# Designing a minibinder against 5-hydroxyisourate hydrolase

Our target was 5-hydroxyisourate hydrolase from Bacillales.

Target sequence: MPSLSTHVLDLHHGIPAQNVKIELFYQQENEPKELITTVITNSDGRCDEQMVTNENWRQGTYELVFHVSDYYKAKNVCLPTPNFLTTVPVRFNMTESPSHYHVPLLVTPWGYQVYRGS

Starting binder: MEILQTMTIPLTPSLIMTIIHFRRGGRQYLLFIILDEDTGEIRLVLVQIRNEEEKHRAIARVAREAQQ

Folding the sequences together gives this model.
Amino acid sequence: MPSLSTHVLDLHHGIPAQNVKIELFYQQENEPKELITTVITNSDGRCDEQMVTNENWRQGTYELVFHVSDYYKAKNVCLPTPNFLTTVPVRFNMTESPSHYHVPLLVTPWGYQVYRGS
Amino acid sequence: MEILQTMTIPLTPSLIMTIIHFRRGGRQYLLFIILDEDTGEIRLVLVQIRNEEEKHRAIARVAREAQQ
Repeated sequence: MPSLSTHVLDLHHGIPAQNVKIELFYQQENEPKELITTVITNSDGRCDEQMVTNENWRQGTYELVFHVSDYYKAKNVCLPTPNFLTTVPVRFNMTESPSHYHVPLLVTPWGYQVYRGS
Repeated sequence: MEILQTMTIPLTPSLIMTIIHFRRGGRQYLLFIILDEDTGEIRLVLVQIRNEEEKHRAIARVAREAQQ
């Protein structure tokens, strides 16, 4: 079973992004994506709960969806309406086991960067 | 010198931060290049890091300071 972690940084404020809703989906070829779990980031911008477990893990394509617009609205950031970003989807493969996948997100109201970390 | 990653992210509509993560002499560094598109000013910040946690802390700190 692989492990999957993330770390969300709010670069507009220069802090970890607490209380970001993150959905993890599994994508089967030619089928609607399947919601595996929903987690919320802690005060360090990380998730305390495991997103991948022995029961839910399958080799294949996954998608993380970060609810960044709701985060910035909750922080009372004065942004043009509608917000430029809504959610940030990140689709990737988890094919090796055991293995560690770290997928950090750097985000501002105007853009983001995502990468496989260590 | 080995470049491990290059990233660019807009901090504001006019302030762009590029991050170059590289290794040299057995050590890892982040080079921040901060461009103010309104004025044309460029700032450089170099930070040594030892791990991913220090990388994220440095990125957050530099982003915050650049917007002061």

Every structure and every effect on binding here was computed, not measured.

## The binder's first strand and its neighbours

The first candidate paired L11K with Q67R, and if I had to sum up the prediction in a word, it'd be worse. Binder Leu11, on the first strand, had packed against the target's own Leu11; lysine traded that for hydrogen bonds with target His12. On the helix, Arg67 lost glutamine's hydrogen bonds to the backbone of target Leu11 and His12. Either loss could have mattered, and we kept the starting binder as the working design.

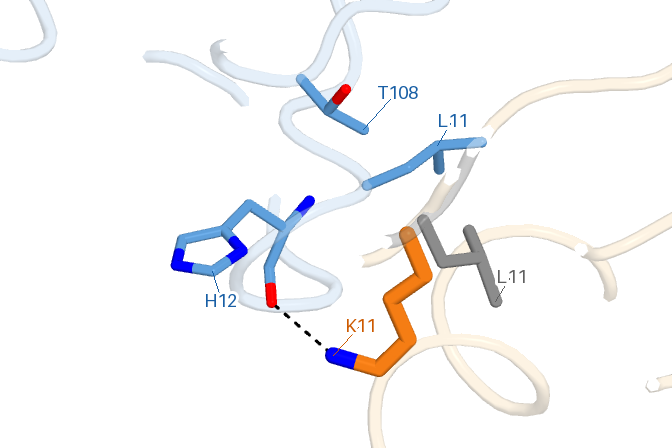
L11K beside target Leu11, His12 and Thr108, with the old side chain gray, the new one orange and target residues blue. Dashes in these pictures mark polar contacts in a single prediction; some don't hold up in repeat predictions, and the text doesn't count them.

L11R with I19V gave a large loss in predicted affinity. Arginine hydrogen-bonded to the backbone of target Leu11 and His12, again in place of hydrophobic packing. On the second strand, Val19 lost isoleucine's faint contact with target Leu106. Binder Ile9 also slipped off target Val107, Thr108 and Gly111, suggesting that the disturbance had spread.

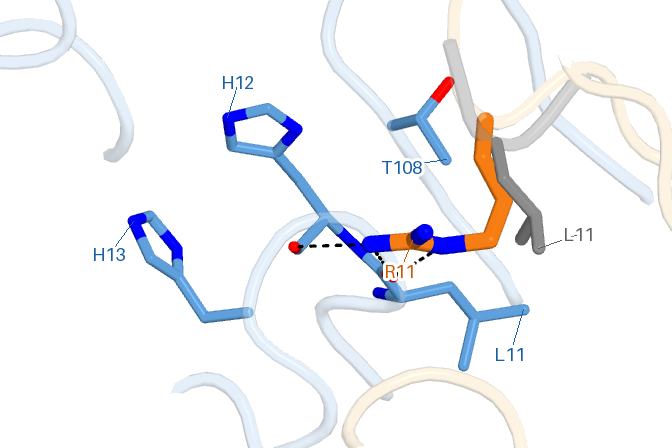
L11R near target Leu11, His12, His13 and Thr108.

With T12V built in, the target was predicted to find the binder an essentially unchanged partner. Threonine on the first strand had only grazed target Trp110, and the similarly shaped, nonpolar valine settled against it. That contact apparently added little, so we kept threonine.

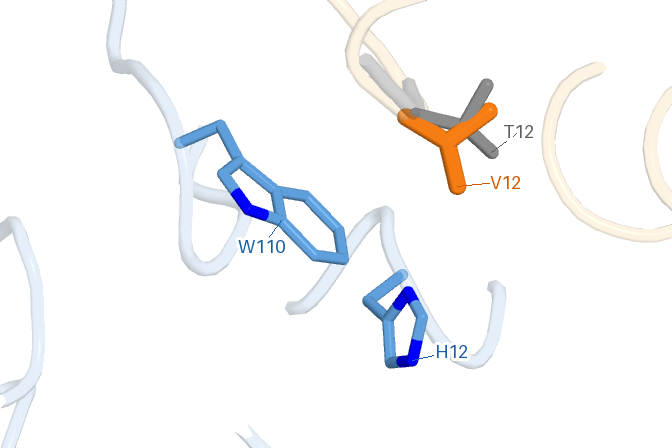
T12V near target His12 and Trp110.

For L11G with A63K, the computed verdict was much worse. Binder Leu11 and the helix residue Ala63 had both rested on target Leu11. The candidate had no reliable bound arrangement, so I can only infer that removing one nonpolar side chain and making the other long and charged spoiled that patch.

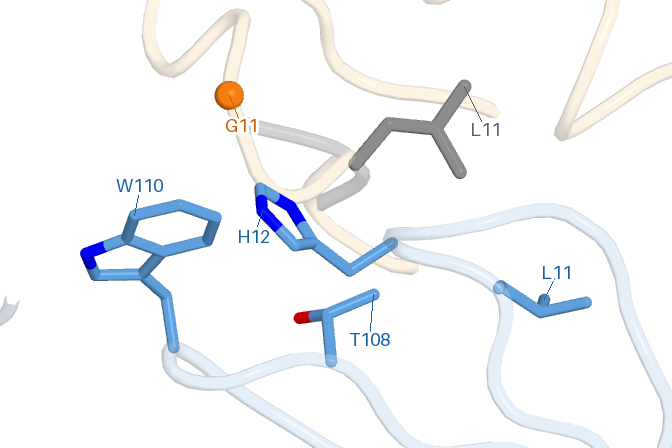
L11G laid onto the earlier design's pose, with target Leu11, His12, Thr108 and Trp110.

P10I with A60W brought a steep drop in predicted affinity. Ile10 kept the strand's backbone hydrogen bond to target Thr108 but lost proline's packing on Trp110 and Gly111. On the helix, Ala60 had touched only target Gly14, whereas tryptophan also reached His7, Leu9, Ile15 and Pro16. Perhaps the ring was too bulky, or perhaps the strand suited isoleucine poorly; broader contact did not rescue the pair.

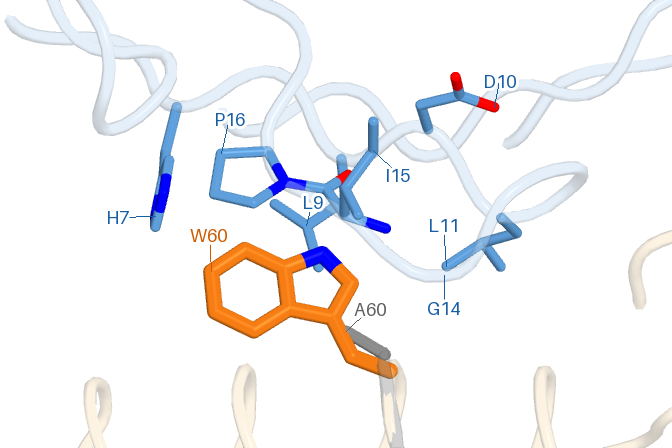
A60W among target His7, Leu9, Gly14, Ile15 and Pro16.

## Target Tyr115 and the helix face

Given Q5L, the binder was predicted to be a tighter partner. Both glutamine and leucine, early in the first strand, packed on target Tyr115, so the contacts alone did not explain the gain. Plausibly, a nonpolar side chain suited the aromatic ring better than an amide did. Q5L entered the working design.

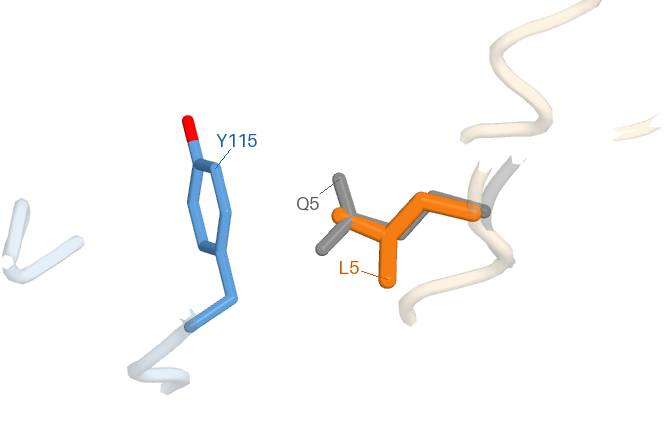
Q5L beside target Tyr115.

I'd sum up the prediction for I19V with Q67E as much worse. Val19 again missed target Leu106. Glutamate, lacking glutamine's amide donor, lost the hydrogen bond to the backbone of target Leu11, and binder Arg64 lost its bond to target Gly14. I19V had now appeared in two large setbacks, though never alone.

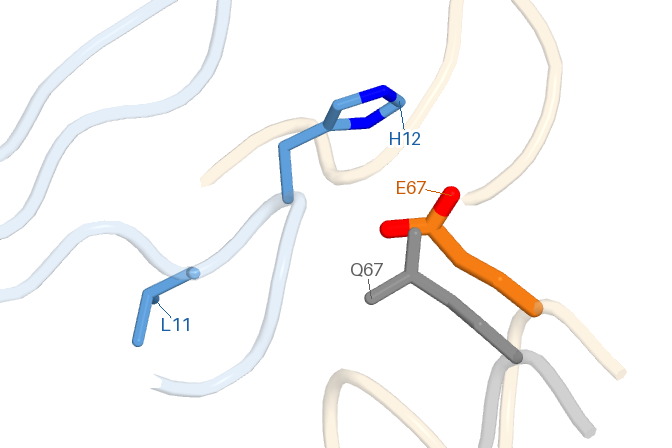
Q67E near target Leu11 and His12.

E52K with A60L yielded a gain in predicted affinity. Leu60 extended alanine's contact with target Gly14 to Leu9, Ile15 and Pro16, plausibly filling that nonpolar surface without tryptophan's bulk. Near the helix's start, Lys52 gave up glutamate's packing on target His102 and hydrogen-bonded to the backbone of Ser118. Leucine looked the likelier contributor, but it was not tested alone, and both replacements were carried forward.

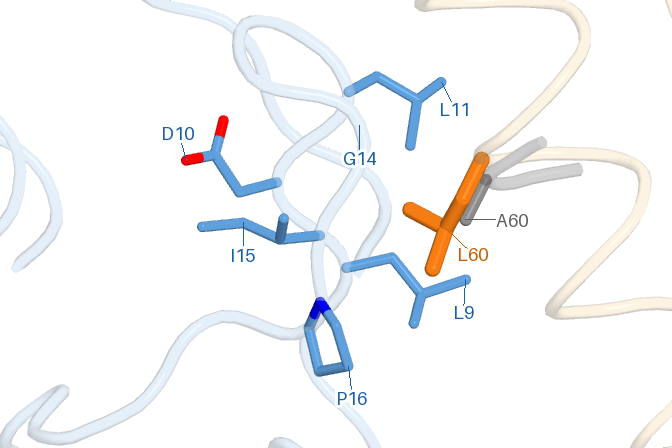
A60L among target Leu9, Gly14, Ile15 and Pro16.

With L5W and K55P, the target was expected to find a looser partner. Trp5 lost leucine's packing on target Tyr115, and Pro55 lost lysine's light touch on the same residue. Proline can also distort a helix, which may explain why binder Lys52 let go of target Ser118. The working design stood.

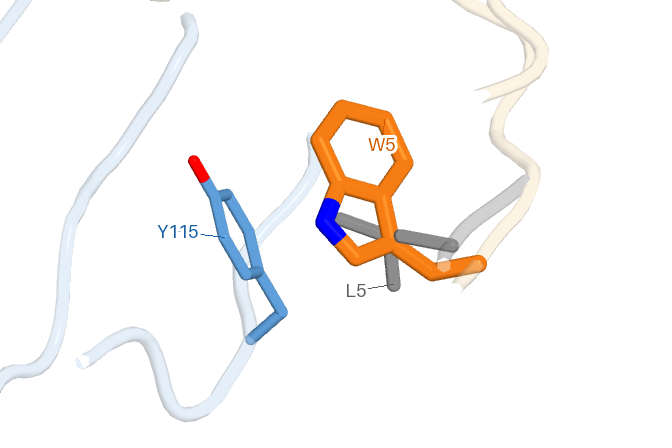
L5W near target Tyr115.

In a word, the prediction for K52E with H56K was better. The restored Glu52 left the backbone of target Ser118, packed on His102, Tyr115 and Gly117, and hydrogen-bonded to Tyr115. Further along the helix, Lys56 kept histidine's contacts with target His7 and Leu9, adding a hydrogen bond to His102 and packing on Pro104. Its reach may have offset sitting near the like-charged target Arg46. Both replacements joined the working design.

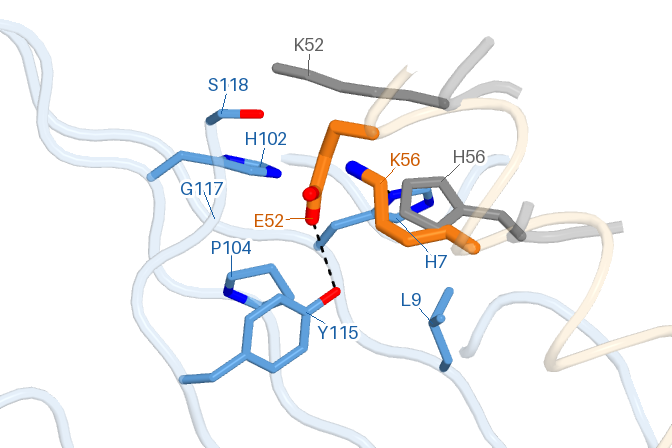
H56K and K52E with target His7, Leu9, His102, Pro104, Tyr115, Gly117 and Ser118.

## The helix's polar contacts

R64W left predicted affinity about level. Arginine had packed on target Gly14 and hydrogen-bonded to its backbone; tryptophan lay against target His13 instead. Binder Gln67 gained contact with target His12, while binder Leu60 lost target Pro16. These exchanges seemed to cancel, and arginine stayed.

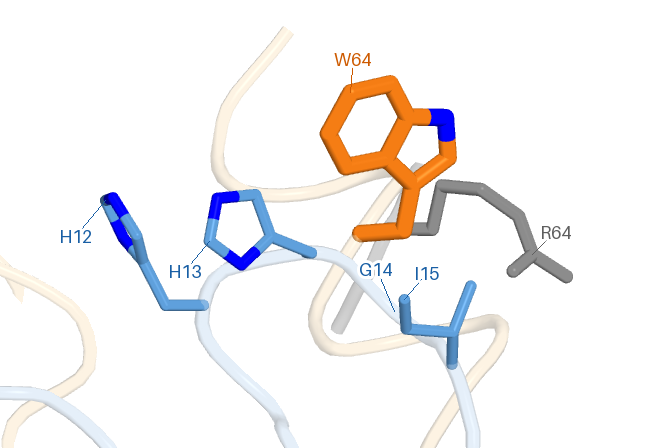
R64W near target His12, His13, Gly14 and Ile15.

Carrying P10A and K56E, the binder was predicted to hold the target about as tightly as before. Glu56 kept lysine's hydrogen bonds and packing, and turned the like-charge encounter with target Arg46 into a salt bridge. Ala10 kept the backbone bond to target Thr108 but lost proline's packing on Trp110 and Gly111. A gain may have masked a loss, or neither mattered much. We adopted neither.

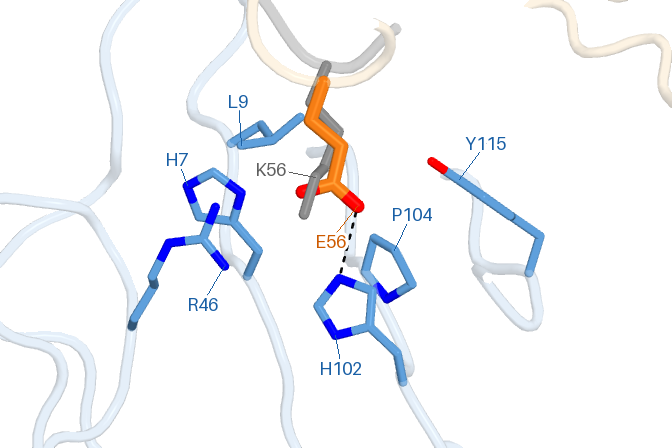
K56E with target His7, Leu9, Arg46, His102 and Pro104.

For E52Q with K56Q, my one-word summary of the prediction would be worse. Gln52 lost glutamate's hold on target His102, Tyr115 and Gly117, only brushing Ser118. Gln56 hydrogen-bonded to target His7 and Arg46 but lost His102 and Pro104, and binder Glu53 lost its salt bridge to Arg46. The neutral pair apparently supported this polar network less well.

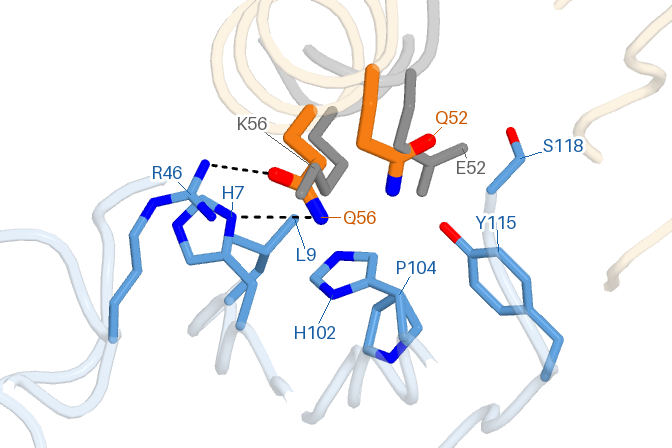
K56Q and E52Q with target His7, Arg46, His102, Pro104, Tyr115 and Ser118.

## The N-terminus and the nonpolar contacts

M1L came out near parity in predicted affinity. Neither methionine nor leucine at the binder's tip made lasting contact with the target, which fitted the lack of effect. Methionine stayed.

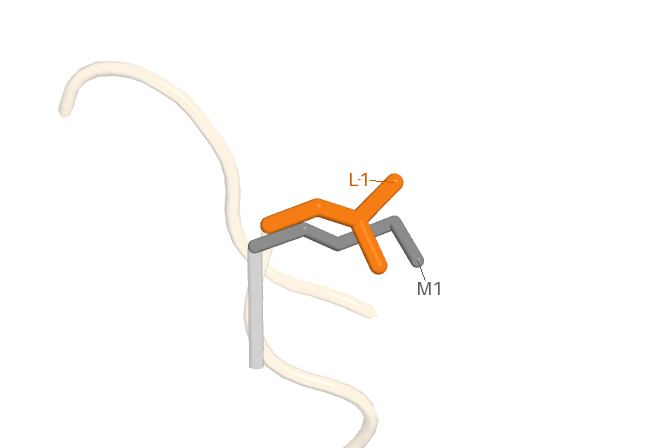
M1L, with no target residue close enough to be drawn.

With I9D and E53K, the binder was predicted to be a far looser partner. Ile9 on the first strand had nestled against target Leu11, Leu106, Val107, Thr108, Gly111 and Tyr112; aspartate kept only Leu11. A charged group was probably unwelcome on that largely nonpolar surface. Lys53 also gave up the helix's salt bridge to target Arg46, so both replacements may have hurt.

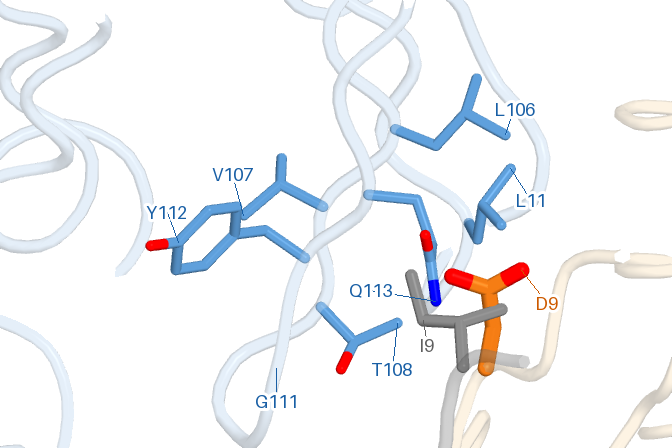
I9D with target Leu11, Leu106, Val107, Thr108, Gly111 and Tyr112.

The prediction for L60S with R64T was, briefly, much worse. Small, polar serine surrendered leucine's packing across target Leu9, Gly14, Ile15 and Pro16. Threonine lost arginine's hydrogen bond and barely reached Gly14. Since R64W had shed that bond without evident cost, I suspect the lost packing mattered more.

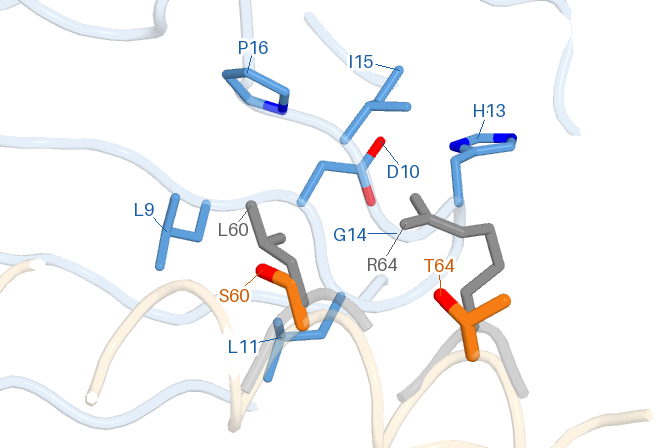
L60S and R64T near target Leu9, His13, Gly14, Ile15 and Pro16.

L11M with Q67N produced roughly no change in predicted affinity. Methionine still packed on target Leu11, and asparagine kept the hydrogen bonds to the backbone of target Leu11 and His12. Each preserved its predecessor's chemistry, which probably explains the tie. Neither was carried forward.

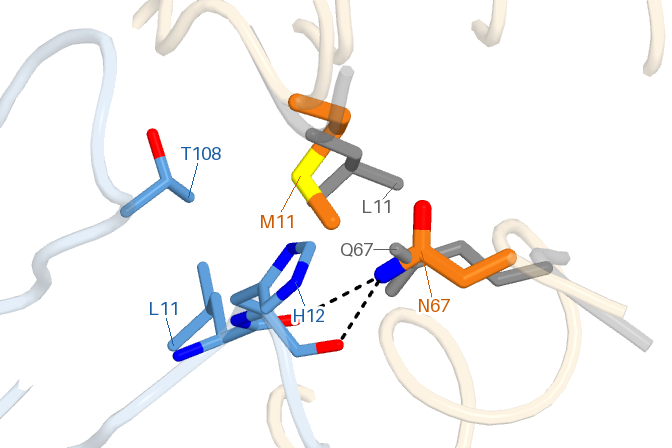
L11M and Q67N near target Leu11, His12 and Thr108.

## What this target wants

The best design carried Q5L, H56K and A60L, with position 52 back at glutamate. Its predicted binding was far better than the starting binder's, and its interface was modelled with confidence.

Final binder: MEILLTMTIPLTPSLIMTIIHFRRGGRQYLLFIILDEDTGEIRLVLVQIRNEEEKKRAILRVAREAQQ

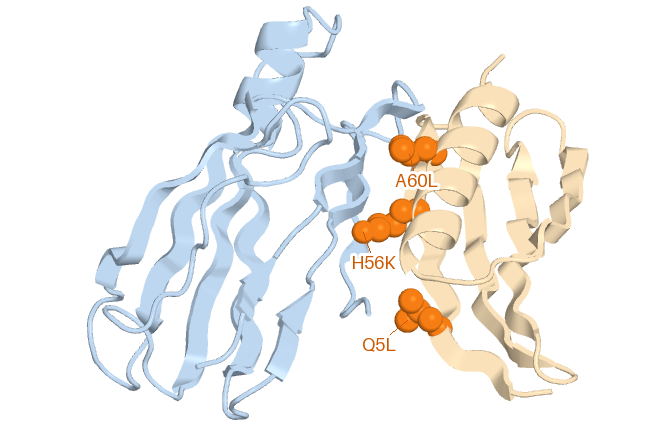
The whole final complex, with the target pale blue, the binder pale orange and side chains that differ from the start as orange spheres.

The predictions favored a largely nonpolar first strand, held by backbone hydrogen bonds from binder Thr8 and Pro10 to target Gln113 and Thr108. Leu5 on target Tyr115 was the only improvement isolated by a single replacement. Binder Met7 and Ile9 covered the surface around target Leu106, and position 11 suited leucine or methionine against target Leu11.

On the binder's helix, they favored a medium-sized hydrophobe at 60, over target Leu9 and Gly14 to Pro16, with Ile59 and Ala63 against target Leu11. The polar contacts were best served by Glu52 near target Tyr115, Glu53 opposite Arg46, a side chain at 56 bonding to both His7 and His102, as lysine and glutamate did, and an amide at 67 for the target's backbone.

The predictions argued against charge at binder positions 9, 11, 63 or 67, glycine at 11, tryptophan at 5 or 60, serine at 60, proline at 55 and valine at 19. All of those came in paired replacements, so the individual blame remained an inference.